# Designing an antibody against a fibronectin type-III domain protein

We start with an antibody Fv modelled against a fibronectin type-III domain-containing protein from Hypocreales. All structures and binding effects here are computed, and would need confirming by experiment.

Target: MADVPSETSTASLRPEPIVEEEEVSVTNGTVAIRWDVKGGKDRPHKAYMNTNYRLEGSPNIQGITISSSIPVKVLCYGGNPDDSPDLVLDGPTDGKNTFTPIRLASYRVEAR

Starting design: VH: EVQLVESGGGLVQPGGSLRLSCAASGFDLEDVKMSWVRQAPGKGLEWVSLIDYGGKTYYADSVKGRFIISRDNSKNTLYLQMNSLRAEDTAVYYCARLLQTSQMDVWGQGTTVTVSS VL: DIQLTQSPSFLSASVGDRVTITCRASQGSGYGLAWYQQKPGKAPKLLIYGADNLHSGVPSRFSGSGSGTEFKLTISSLQPEDFATYYCQQRYDGGIRTFGQGTRLEIK

The two are predicted to dock like this:
Amino acid sequence: MADVPSETSTASLRPEPIVEEEEVSVTNGTVAIRWDVKGGKDRPHKAYMNTNYRLEGSPNIQGITISSSIPVKVLCYGGNPDDSPDLVLDGPTDGKNTFTPIRLASYRVEAR
Amino acid sequence: EVQLVESGGGLVQPGGSLRLSCAASGFDLEDVKMSWVRQAPGKGLEWVSLIDYGGKTYYADSVKGRFIISRDNSKNTLYLQMNSLRAEDTAVYYCARLLQTSQMDVWGQGTTVTVSS
Amino acid sequence: DIQLTQSPSFLSASVGDRVTITCRASQGSGYGLAWYQQKPGKAPKLLIYGADNLHSGVPSRFSGSGSGTEFKLTISSLQPEDFATYYCQQRYDGGIRTFGQGTRLEIK
């Protein structure tokens, strides 16, 4: 079997776009995301569209809040974004959307 | 009710070909990833192949170049075309659904392939 | 190259026992590991996904733990219906899935 990396890594994968507080203003191709981590603190992000971001430590995600000025989809991956998404989440959301926990390692946001 | 039903297994000579089918009901194949997994008599599970919702395909080294996974979304049916069959391909073949959790949460009951002269 | 090795391969135990099965991966993957149960003549059933999430309908006596290269499946109080073969399964980049060799759990 070919040697497969044990962790997500790619030249196009940006670090988590962590913010101190969830931004209410979403402009110029950005989206505010709050990840609900099972067994951990929520992770607030401010993400650019069409940009791949890491979810450090492959957290067990059980919910999301998406604040966007246009319809978007969040493409979520259990590892390297080269695979097809493991979860697709539509935004904006009406409050927090919850779902069965899934380990996710990366994501990107696209217009829908 | 979510269900997967395999068919098309049988007895075939080495070097022969066989096409397996997996009929899905209760969900649309185009919305999920699908996989074939096999189990030789008295042996463990062996992953064979996977197709994702974008149609990208993946194969175990042991079957690469001989097996072709495909699907027909209009018939909601997954296929495994098996060519250049060998005795070591003898197994029960399962199809399985991979939902958003990326794990095989629904399995068919299997179809038996015997490769023997 | 990529291998999942389960320990033990065979286990004899009594109803009521606490049982632990270990899965060791030759490489970590970053994805969560899954555990499946298979009874003779039947298709496997998913028990645990994401290393530690219980699949819907699976009894709470089953639990999973671990990360990186070492994972465990625990049955806290063995029941008669738990005698089966158990498989771990790991996902790797490039669409690859690998199963452990299995652990057969039988009545002592």
């Amino acid at each position: 079997m070919a040697d497969v990396p044990s962790e997500t890594s790619t030249a196009s994968l940006r670090p988590e776009p962590i913010v101190e507080e969830e931004e209410v203003s979403v402009t110029n191709g950005t989206v505010a995301i709050r990840w609900d981590v099972k067994g951990g603190k929520d992770r607030p992000h401010k993400a650019y569209m069409n940009t791949n971001y890491r979810l450090e430590g492959s957290p067990n995600i059980q919910g999301i809040t998406i604040s966007s000025s246009i319809p978007v989809k969040v493409l979520c991956y259990g590892g390297n974004p080269d695979d097809s998404p493991d979860l697709v989440l539509d935004g904006p959301t009406d409050g927090k959307n919850t779902f069965t926990p899934i380990r996710l390692a990366s994501y990107r946001v696209e217009a829908r | 009710e979510v269900q997967l039903v395999e068919s098309g297994g049988g007895l075939v000579q080495p070097g022969g070909s066989l096409r397996l089918s997996c009929a899905a009901s209760g969900f649309d194949l185009e919305d999920v990833k699908m996989s074939w997994v096999r189990q030789a008599p008295g042996k463990g599970l062996e992953w064979v192949s996977l197709i994702d919702y974008g149609g990208k395909t993946y194969y175990a080294d042991s079957v690469k170049g001989r097996f072709i996974i495909s699907r027909d979304n209009s018939k909601n049916t997954l296929y495994l075309q098996m060519n250049s069959l060998r005795a070591e391909d003898t197994a029960v073949y399962y199809c399985a659904r991979l939902l958003q959790t990326s794990q095989m949460d629904v399995w068919g009951q299997g179809t038996t392939v015997t490769v023997s002269s | 190259d990529i291998q999942l090795t389960q320990s033990p391969s065979f286990l004899s135990a009594s109803v009521g026992d606490r049982v632990t099965i270990t899965c060791r991966a030759s490489q970590g993957s970053g994805y969560g590991l899954a555990w499946y149960q298979q009874k003779p003549g039947k298709a496997p059933k998913l028990l645990i996904y994401g290393a530690d999430n219980l699949h819907s309908g699976v009894p709470s006596r089953f639990s999973g733990s671990g990360s990186g290269t070492e994972f465990k499946l625990t049955i806290s109080s063995l029941q008669p219906e738990d005698f089966a073969t158990y498989y771990c399964q790991q996902r790797y980049d490039g669409g690859i899935r690998t199963f452990g060799q299995g652990t057969r759990l039988e009545i002592k």

Numbering is sequential along each chain. HC and LC mark the antibody's heavy and light chains; residues without a prefix belong to the target.

HC Lys33 and LC Arg91 form salt bridges with Asp86, while HC Asp52 and HC Tyr53 hydrogen-bond to Ser84 and the Pro85 backbone. LC Tyr31 lies against Gly78 and Gly79, and the second LC loop reaches Lys38, Asn60 and Arg103.

Each variant is built on the best design so far, the incumbent, and replaces it only if predicted to be better.

## HC Y58N + LC G30T + LC G95Y

The LC Gly30 backbone hydrogen-bonds to Ser58; the other positions make no lasting contact. The modelled complex is likely tighter with these substitutions, so this becomes the incumbent.

The pose shifts. LC Thr30 keeps the Ser58 bond, adds one to the Gly78 backbone and rests against Ala105, while LC Tyr95 grazes Ser84. Threonine's hydroxyl and methyl plausibly suit this partly polar spot, though we cannot apportion credit.

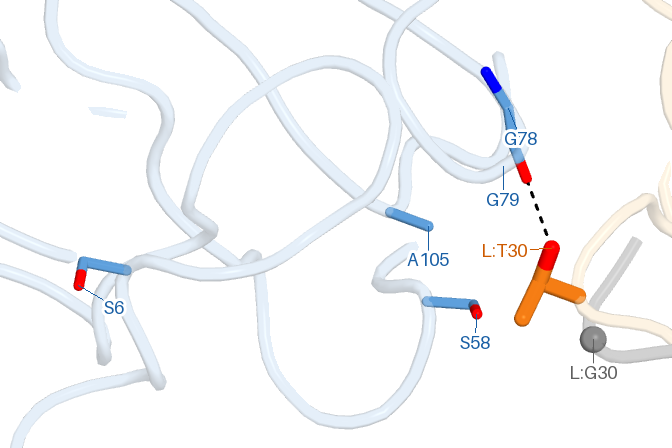
LC G30T near Ser58, Gly78 and Ala105, with the old side chain gray, the new one orange and target residues blue. In every panel, a dashed line is a polar contact in that particular model; the discussion ignores those that don't recur across predictions.

## HC T101I + LC T30I

HC Thr101 sits against Asp86 and Ile102, and LC Thr30 has the contacts we just saw. Per the model, this pair probably lowers affinity.

HC Ile101 retains only Ile102, and LC Ile30 loses its hold on the target. Isoleucine has no hydroxyl to offer Gly78, which may explain part of the loss.

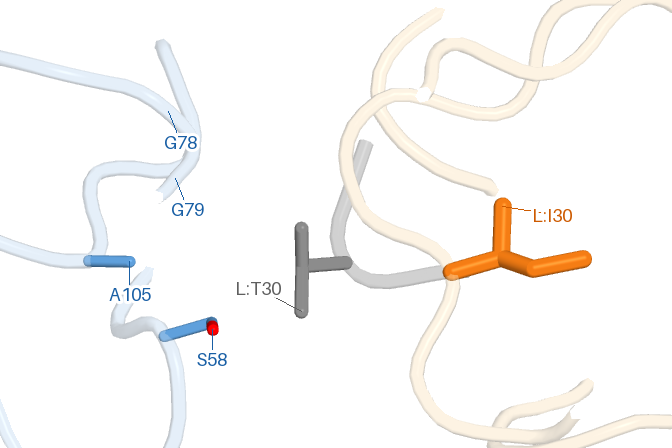
LC T30I near Ser58, Gly78 and Ala105.

## HC N58Y + HC T101L + LC T30S

We revisit both threonines, along with HC Asn58, which has no stable partner. If these substitutions are introduced, binding is expected to weaken.

LC Ser30 keeps the Gly78 bond but loses Ser58 and Ala105, suggesting that threonine's methyl matters too. HC Leu101 gains contact with Arg103, apparently without compensating.

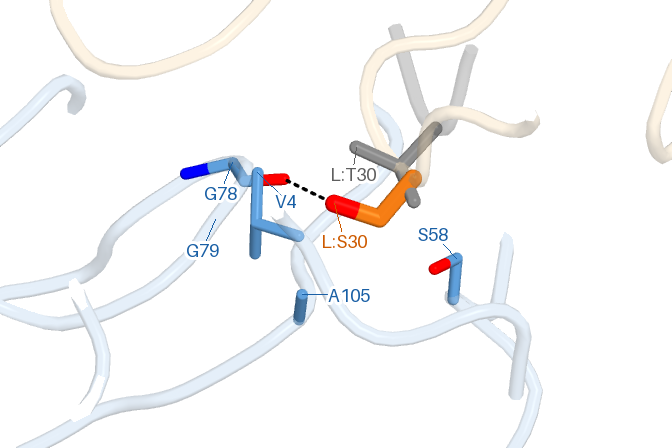
LC T30S near Ser58, Gly78 and Ala105.

## HC D52E + LC L33A

HC Asp52 hydrogen-bonds to Ser84, and LC Leu33 has no persistent target contact. When introduced, this pair improves predicted binding, and we carry both forward.

Yet HC Glu52 only brushes Ser84, and LC Ala33 gains no partner. The contacts do not explain this result.

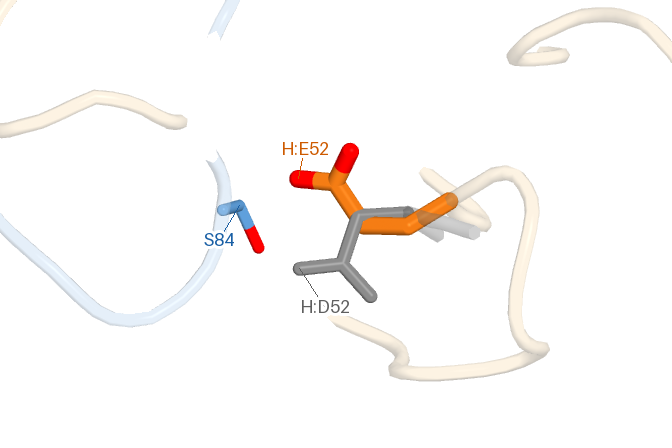
HC D52E beside Ser84.

## HC S102P + LC Y31L

HC Ser102 now just grazes Asp86, while LC Tyr31 covers Gly78 and Gly79. The resulting complex is predicted to be far looser than the incumbent's.

The model cannot place this variant reliably. Glycines expose backbone that a flat ring may cover better than leucine does, and proline could also distort the HC loop.

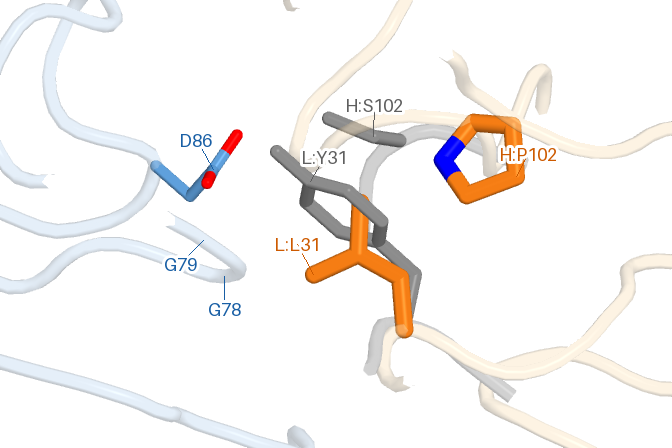
LC Y31L and HC S102P with Gly78, Gly79 and Asp86.

## HC Y53R + LC Y49F + LC D52T

HC Tyr53 lightly touches Pro85 and Asp86, and LC Tyr49, a framework residue, leans on Thr100. LC Asp52 bonds to Asn60 and pairs with Arg103. Per the model, these substitutions probably lower affinity sharply.

No dependable pose emerges. Removing the charge opposite Arg103 is one plausible cause, but both tyrosines change too.

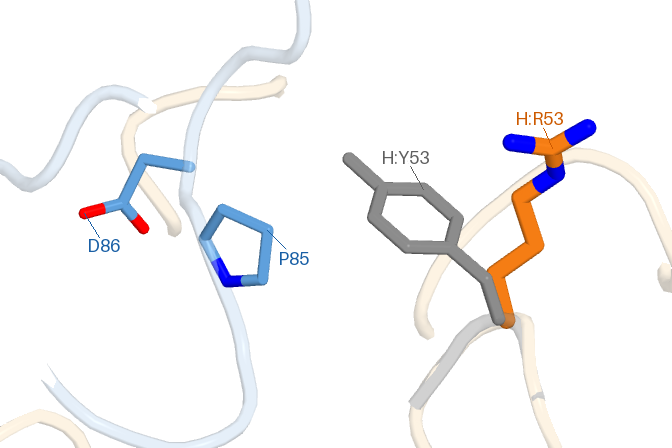
HC Y53R near Pro85 and Asp86, with the variant laid onto the earlier pose.

## HC E52D + HC T101G

HC Glu52 skims Ser84, and HC Thr101 now skims Thr100, Pro101 and Ile102. If we make both substitutions, binding is expected to improve, giving a new incumbent.

HC Asp52 restores the Ser84 hydrogen bond. HC Gly101 makes only faint contact with Asp86, but neighbouring HC Gln100 now nestles against Ile102. Removing a side chain may let the loop settle.

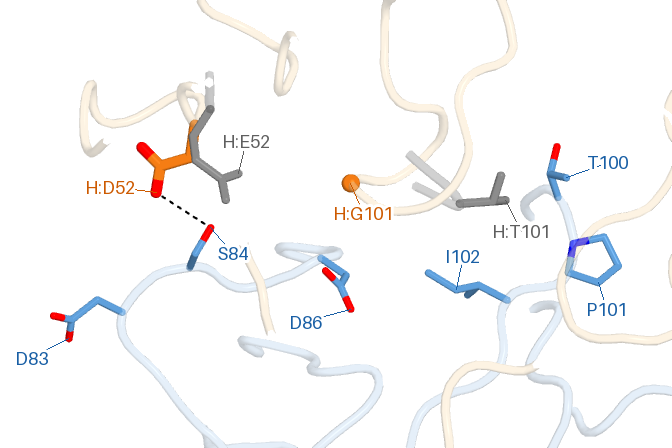
HC E52D and HC T101G with Ser84, Asp86 and Ile102.

## HC G101L + LC R91Y + LC R97Y

HC Gly101 grazes Asp86, LC Arg91 forms a salt bridge with it, and LC Arg97 has no regular partner. Introduced together, these substitutions severely impair predicted binding.

Neither new tyrosine engages the target, HC Leu101 adds little, and HC Gln100 loses a bond to the Thr100 backbone. The missing salt bridge is a likely contributor.

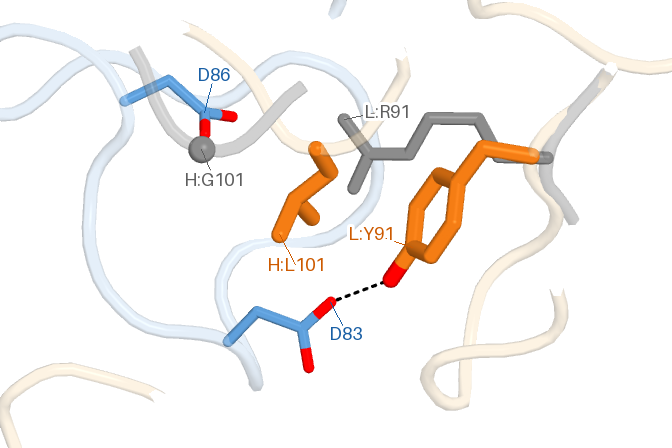
HC G101L and LC R91Y near Asp83 and Asp86, with the old binder laid onto the new pose.

## HC G101L + LC D93Y + LC Y95G

HC Gly101 and LC Asp93 lightly touch Asp86 and Asp82 respectively, and LC Tyr95 rests on Ser84. This variant's modelled complex is likely much looser.

HC Leu101 meets Asp86 and Ile102, and LC Tyr93 reaches Pro5 and Asn80, but LC Gly95 loses contact. The added bulk may not repay the loss of the ring on Ser84.

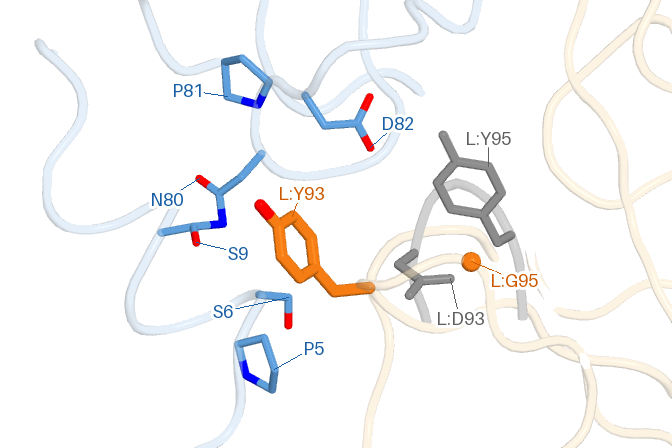
LC D93Y and LC Y95G near Pro5, Asn80 and Asp82, with the old binder laid onto the new pose.

## LC Y31D + LC Y49V + LC R91S

These positions hold the Gly78–Gly79 backbone, Thr100 and Asp86 respectively. Per the model, affinity probably falls steeply.

The variant has no trustworthy placement. Giving up aromatic packing and a salt bridge together probably leaves too little to orient it.

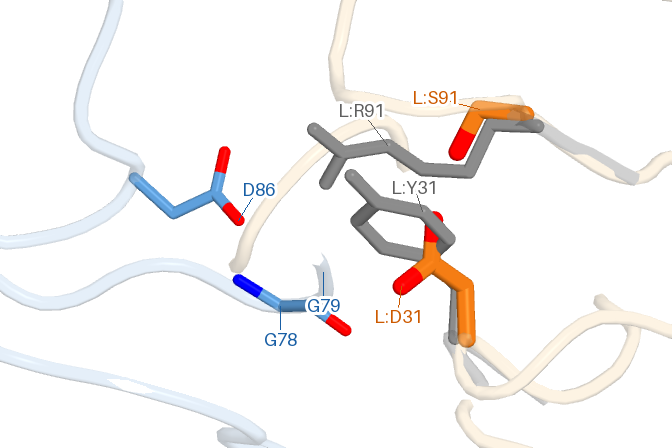
LC Y31D and LC R91S near Gly78, Gly79 and Asp86, with the variant laid onto the earlier pose.

## LC Y49R + LC G50L

LC Tyr49 lies against Thr100, and the LC Gly50 backbone bonds to Arg103. If both are replaced, binding is expected to weaken greatly.

LC Arg49 bonds to the Pro101 backbone, and LC Leu50 presses against Ile102 and Arg103. Elsewhere, HC Lys33 loses Asp86, LC Thr30 loses Gly78 and LC Asp52 loses Asn60. Bulk here may lever the wider interface out of register.

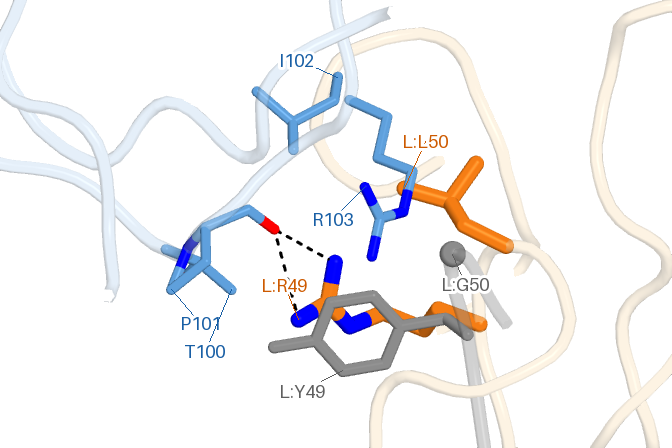
LC Y49R and LC G50L beside Thr100, Pro101, Ile102 and Arg103.

## HC Q100K + HC G101N + LC G94Q

HC Gln100 bonds to Thr100 and contacts Ile102, HC Gly101 skims Asp86, and the LC Gly94 backbone bonds to Asp82. Once introduced, these substitutions greatly impair modelled binding.

LC Gln94 bonds to Asp82 and Ser84, and HC Asn101 meets Ile102, but HC Lys100 merely brushes Asp86 and Leu87. Losing the HC glutamine's fit may outweigh the gains.

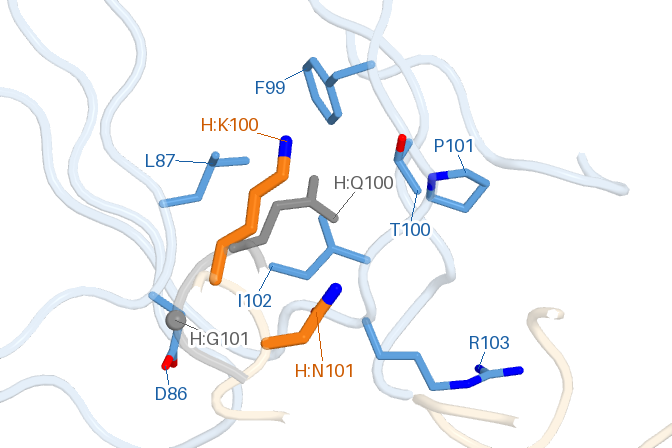
HC Q100K and HC G101N with Asp86, Leu87, Thr100 and Ile102.

## HC D52H + HC G101K + LC Y31N

HC Asp52 bonds to Ser84, HC Gly101 grazes Asp86, and LC Tyr31 covers the glycine pair, bonding to the Gly79 backbone. The predicted complex is far looser.

Its pose is uncertain, so we cannot read contacts. Losing the LC ring is again a suspect, as is crowding at HC position 101.

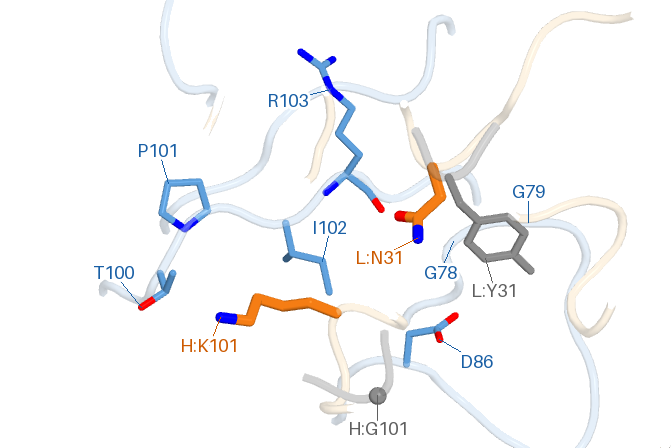
LC Y31N and HC G101K with Gly78, Gly79, Asp86 and Ile102.

## HC D52Q + LC D52E

HC Asp52 bonds to Ser84, and LC Asp52 engages Asn60 and Arg103. According to the model, this pair probably lowers affinity.

All those interactions survive, so the contacts offer no explanation. The longer side chains might cost more to hold still.

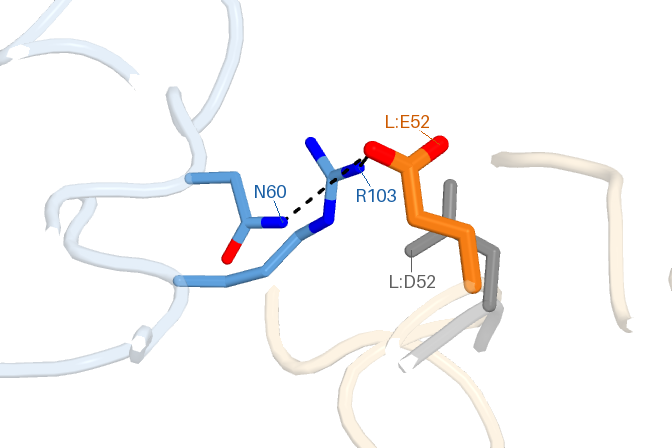
LC D52E beside Asn60 and Arg103.

## LC Y31Q + LC R91Y

Here we replace the ring on Gly78 and Gly79 and the charge facing Asp86. With both substitutions, binding is expected to weaken drastically.

LC Gln31 bonds to Gly78 but loses Gly79, and LC Tyr91 hydrogen-bonds to Asp86. HC Gln100 also loses Ile102. Neutral hydrogen bonds seem a poor exchange for broad packing and a charge pair.

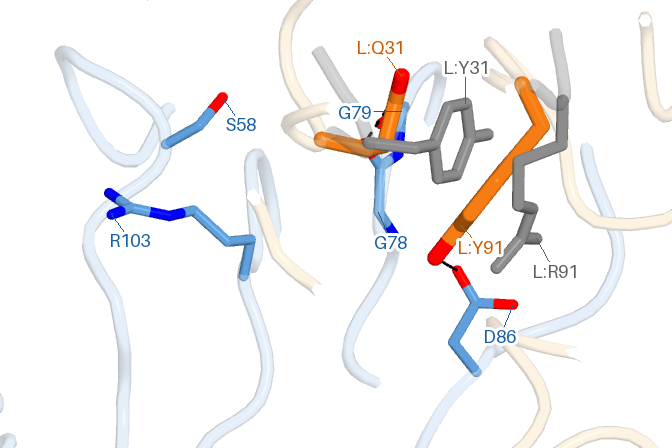
LC Y31Q and LC R91Y with Gly78, Gly79 and Asp86.

## HC Y53S + LC R91F

HC Tyr53 bonds to the Pro85 backbone, beside LC Arg91's partner, Asp86. When introduced, this pair badly impairs predicted binding.

The model settles on no convincing arrangement. Serine probably lacks the reach, and phenylalanine cannot balance a carboxylate.

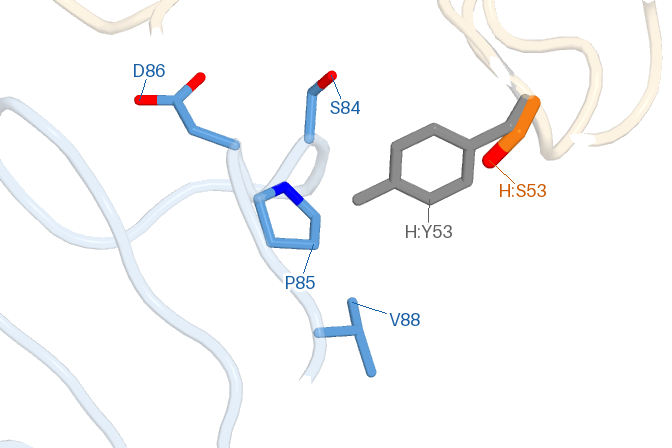
HC Y53S near Ser84, Pro85 and Asp86, with the variant laid onto the earlier pose.

## HC G54E + LC D93S + LC R97Y

LC Asp93 grazes Asp82; HC Gly54 and LC Arg97 have no consistent partners. The modelled complex is likely tighter, and this variant becomes the incumbent.

HC Glu54 bonds to Ser84, LC Ser93 bonds to the Asn80 backbone, and LC Tyr97 remains unengaged. LC Arg91 and LC Gly94 both pick up Asp83. Removing an aspartate near this acidic loop may ease repulsion, though no substitution is isolated.

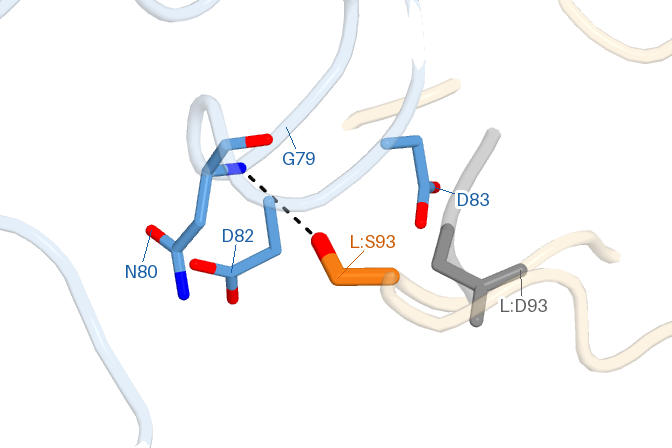
LC D93S near Asn80, Asp82 and Asp83.

## LC S93Y + LC Y95G

LC Ser93 bonds to Asn80, and LC Tyr95 now rests against Asp83. Per the model, this pair probably lowers affinity.

LC Tyr93 spreads over Pro5, Ser6, Thr8, Asn80 and Asp82, bonding to the last. But LC Gly95 hardly reaches Asp83, HC Glu54 loses Ser84, and LC Thr30 loses Ala105. The local gain seems to come at the wider interface's expense.

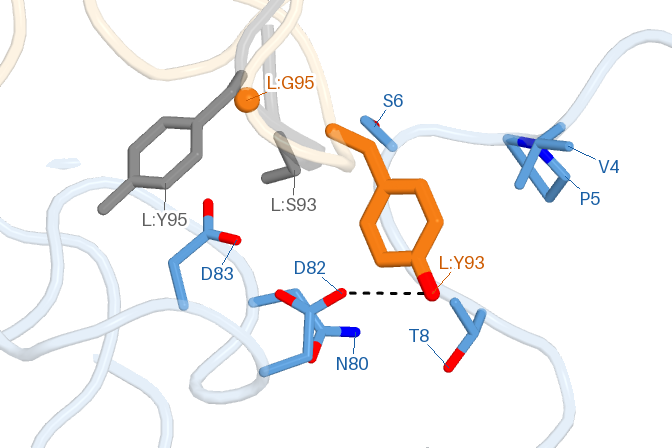
LC S93Y and LC Y95G with Pro5, Asn80, Asp82 and Asp83.

## What the predictions favor

The best design carries HC G54E + Y58N + T101G and LC G30T + L33A + D93S + G95Y + R97Y. Its interface is confidently modelled, and it is predicted to bind far better than the start.

Final design: VH: EVQLVESGGGLVQPGGSLRLSCAASGFDLEDVKMSWVRQAPGKGLEWVSLIDYEGKTNYADSVKGRFIISRDNSKNTLYLQMNSLRAEDTAVYYCARLLQGSQMDVWGQGTTVTVSS VL: DIQLTQSPSFLSASVGDRVTITCRASQGSTYGAAWYQQKPGKAPKLLIYGADNLHSGVPSRFSGSGSGTEFKLTISSLQPEDFATYYCQQRYSGYIYTFGQGTRLEIK

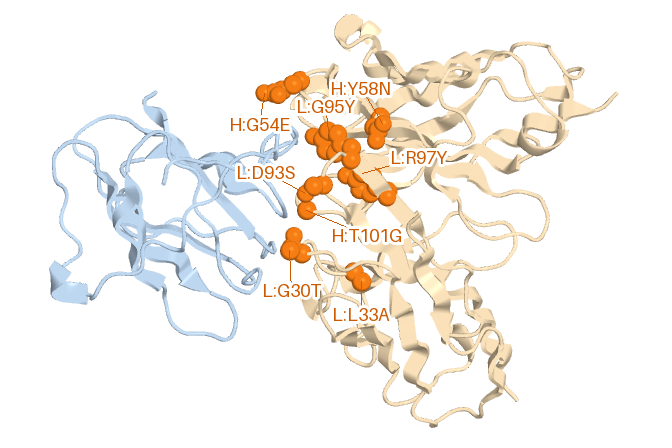
The final complex, target pale blue and binder pale orange, with side chains that differ from the start as orange spheres.

Substitutions always came in groups, so these preferences are inferences. The predictions favor complementary charges: HC Lys33 and LC Arg91 facing Asp86, the arginine also reaching Asp83, and LC Asp52 facing Arg103.

They favor tyrosines at LC 31 over the glycine pair, LC 49 against Thr100, LC 95 against Asp83 and HC 53 beside Pro85. Polar side chains complete the fit: LC Thr30 at Gly78, LC Asn53 at Lys38 and Asn60, LC Ser93 at Asn80, HC Asp52 and HC Glu54 at Ser84, and HC Gln100 along Ile102.

Avoid bulk at HC 101, LC 50 and LC 93, and above all keep LC Tyr31 and LC Arg91: every variant replacing either is predicted to bind far worse.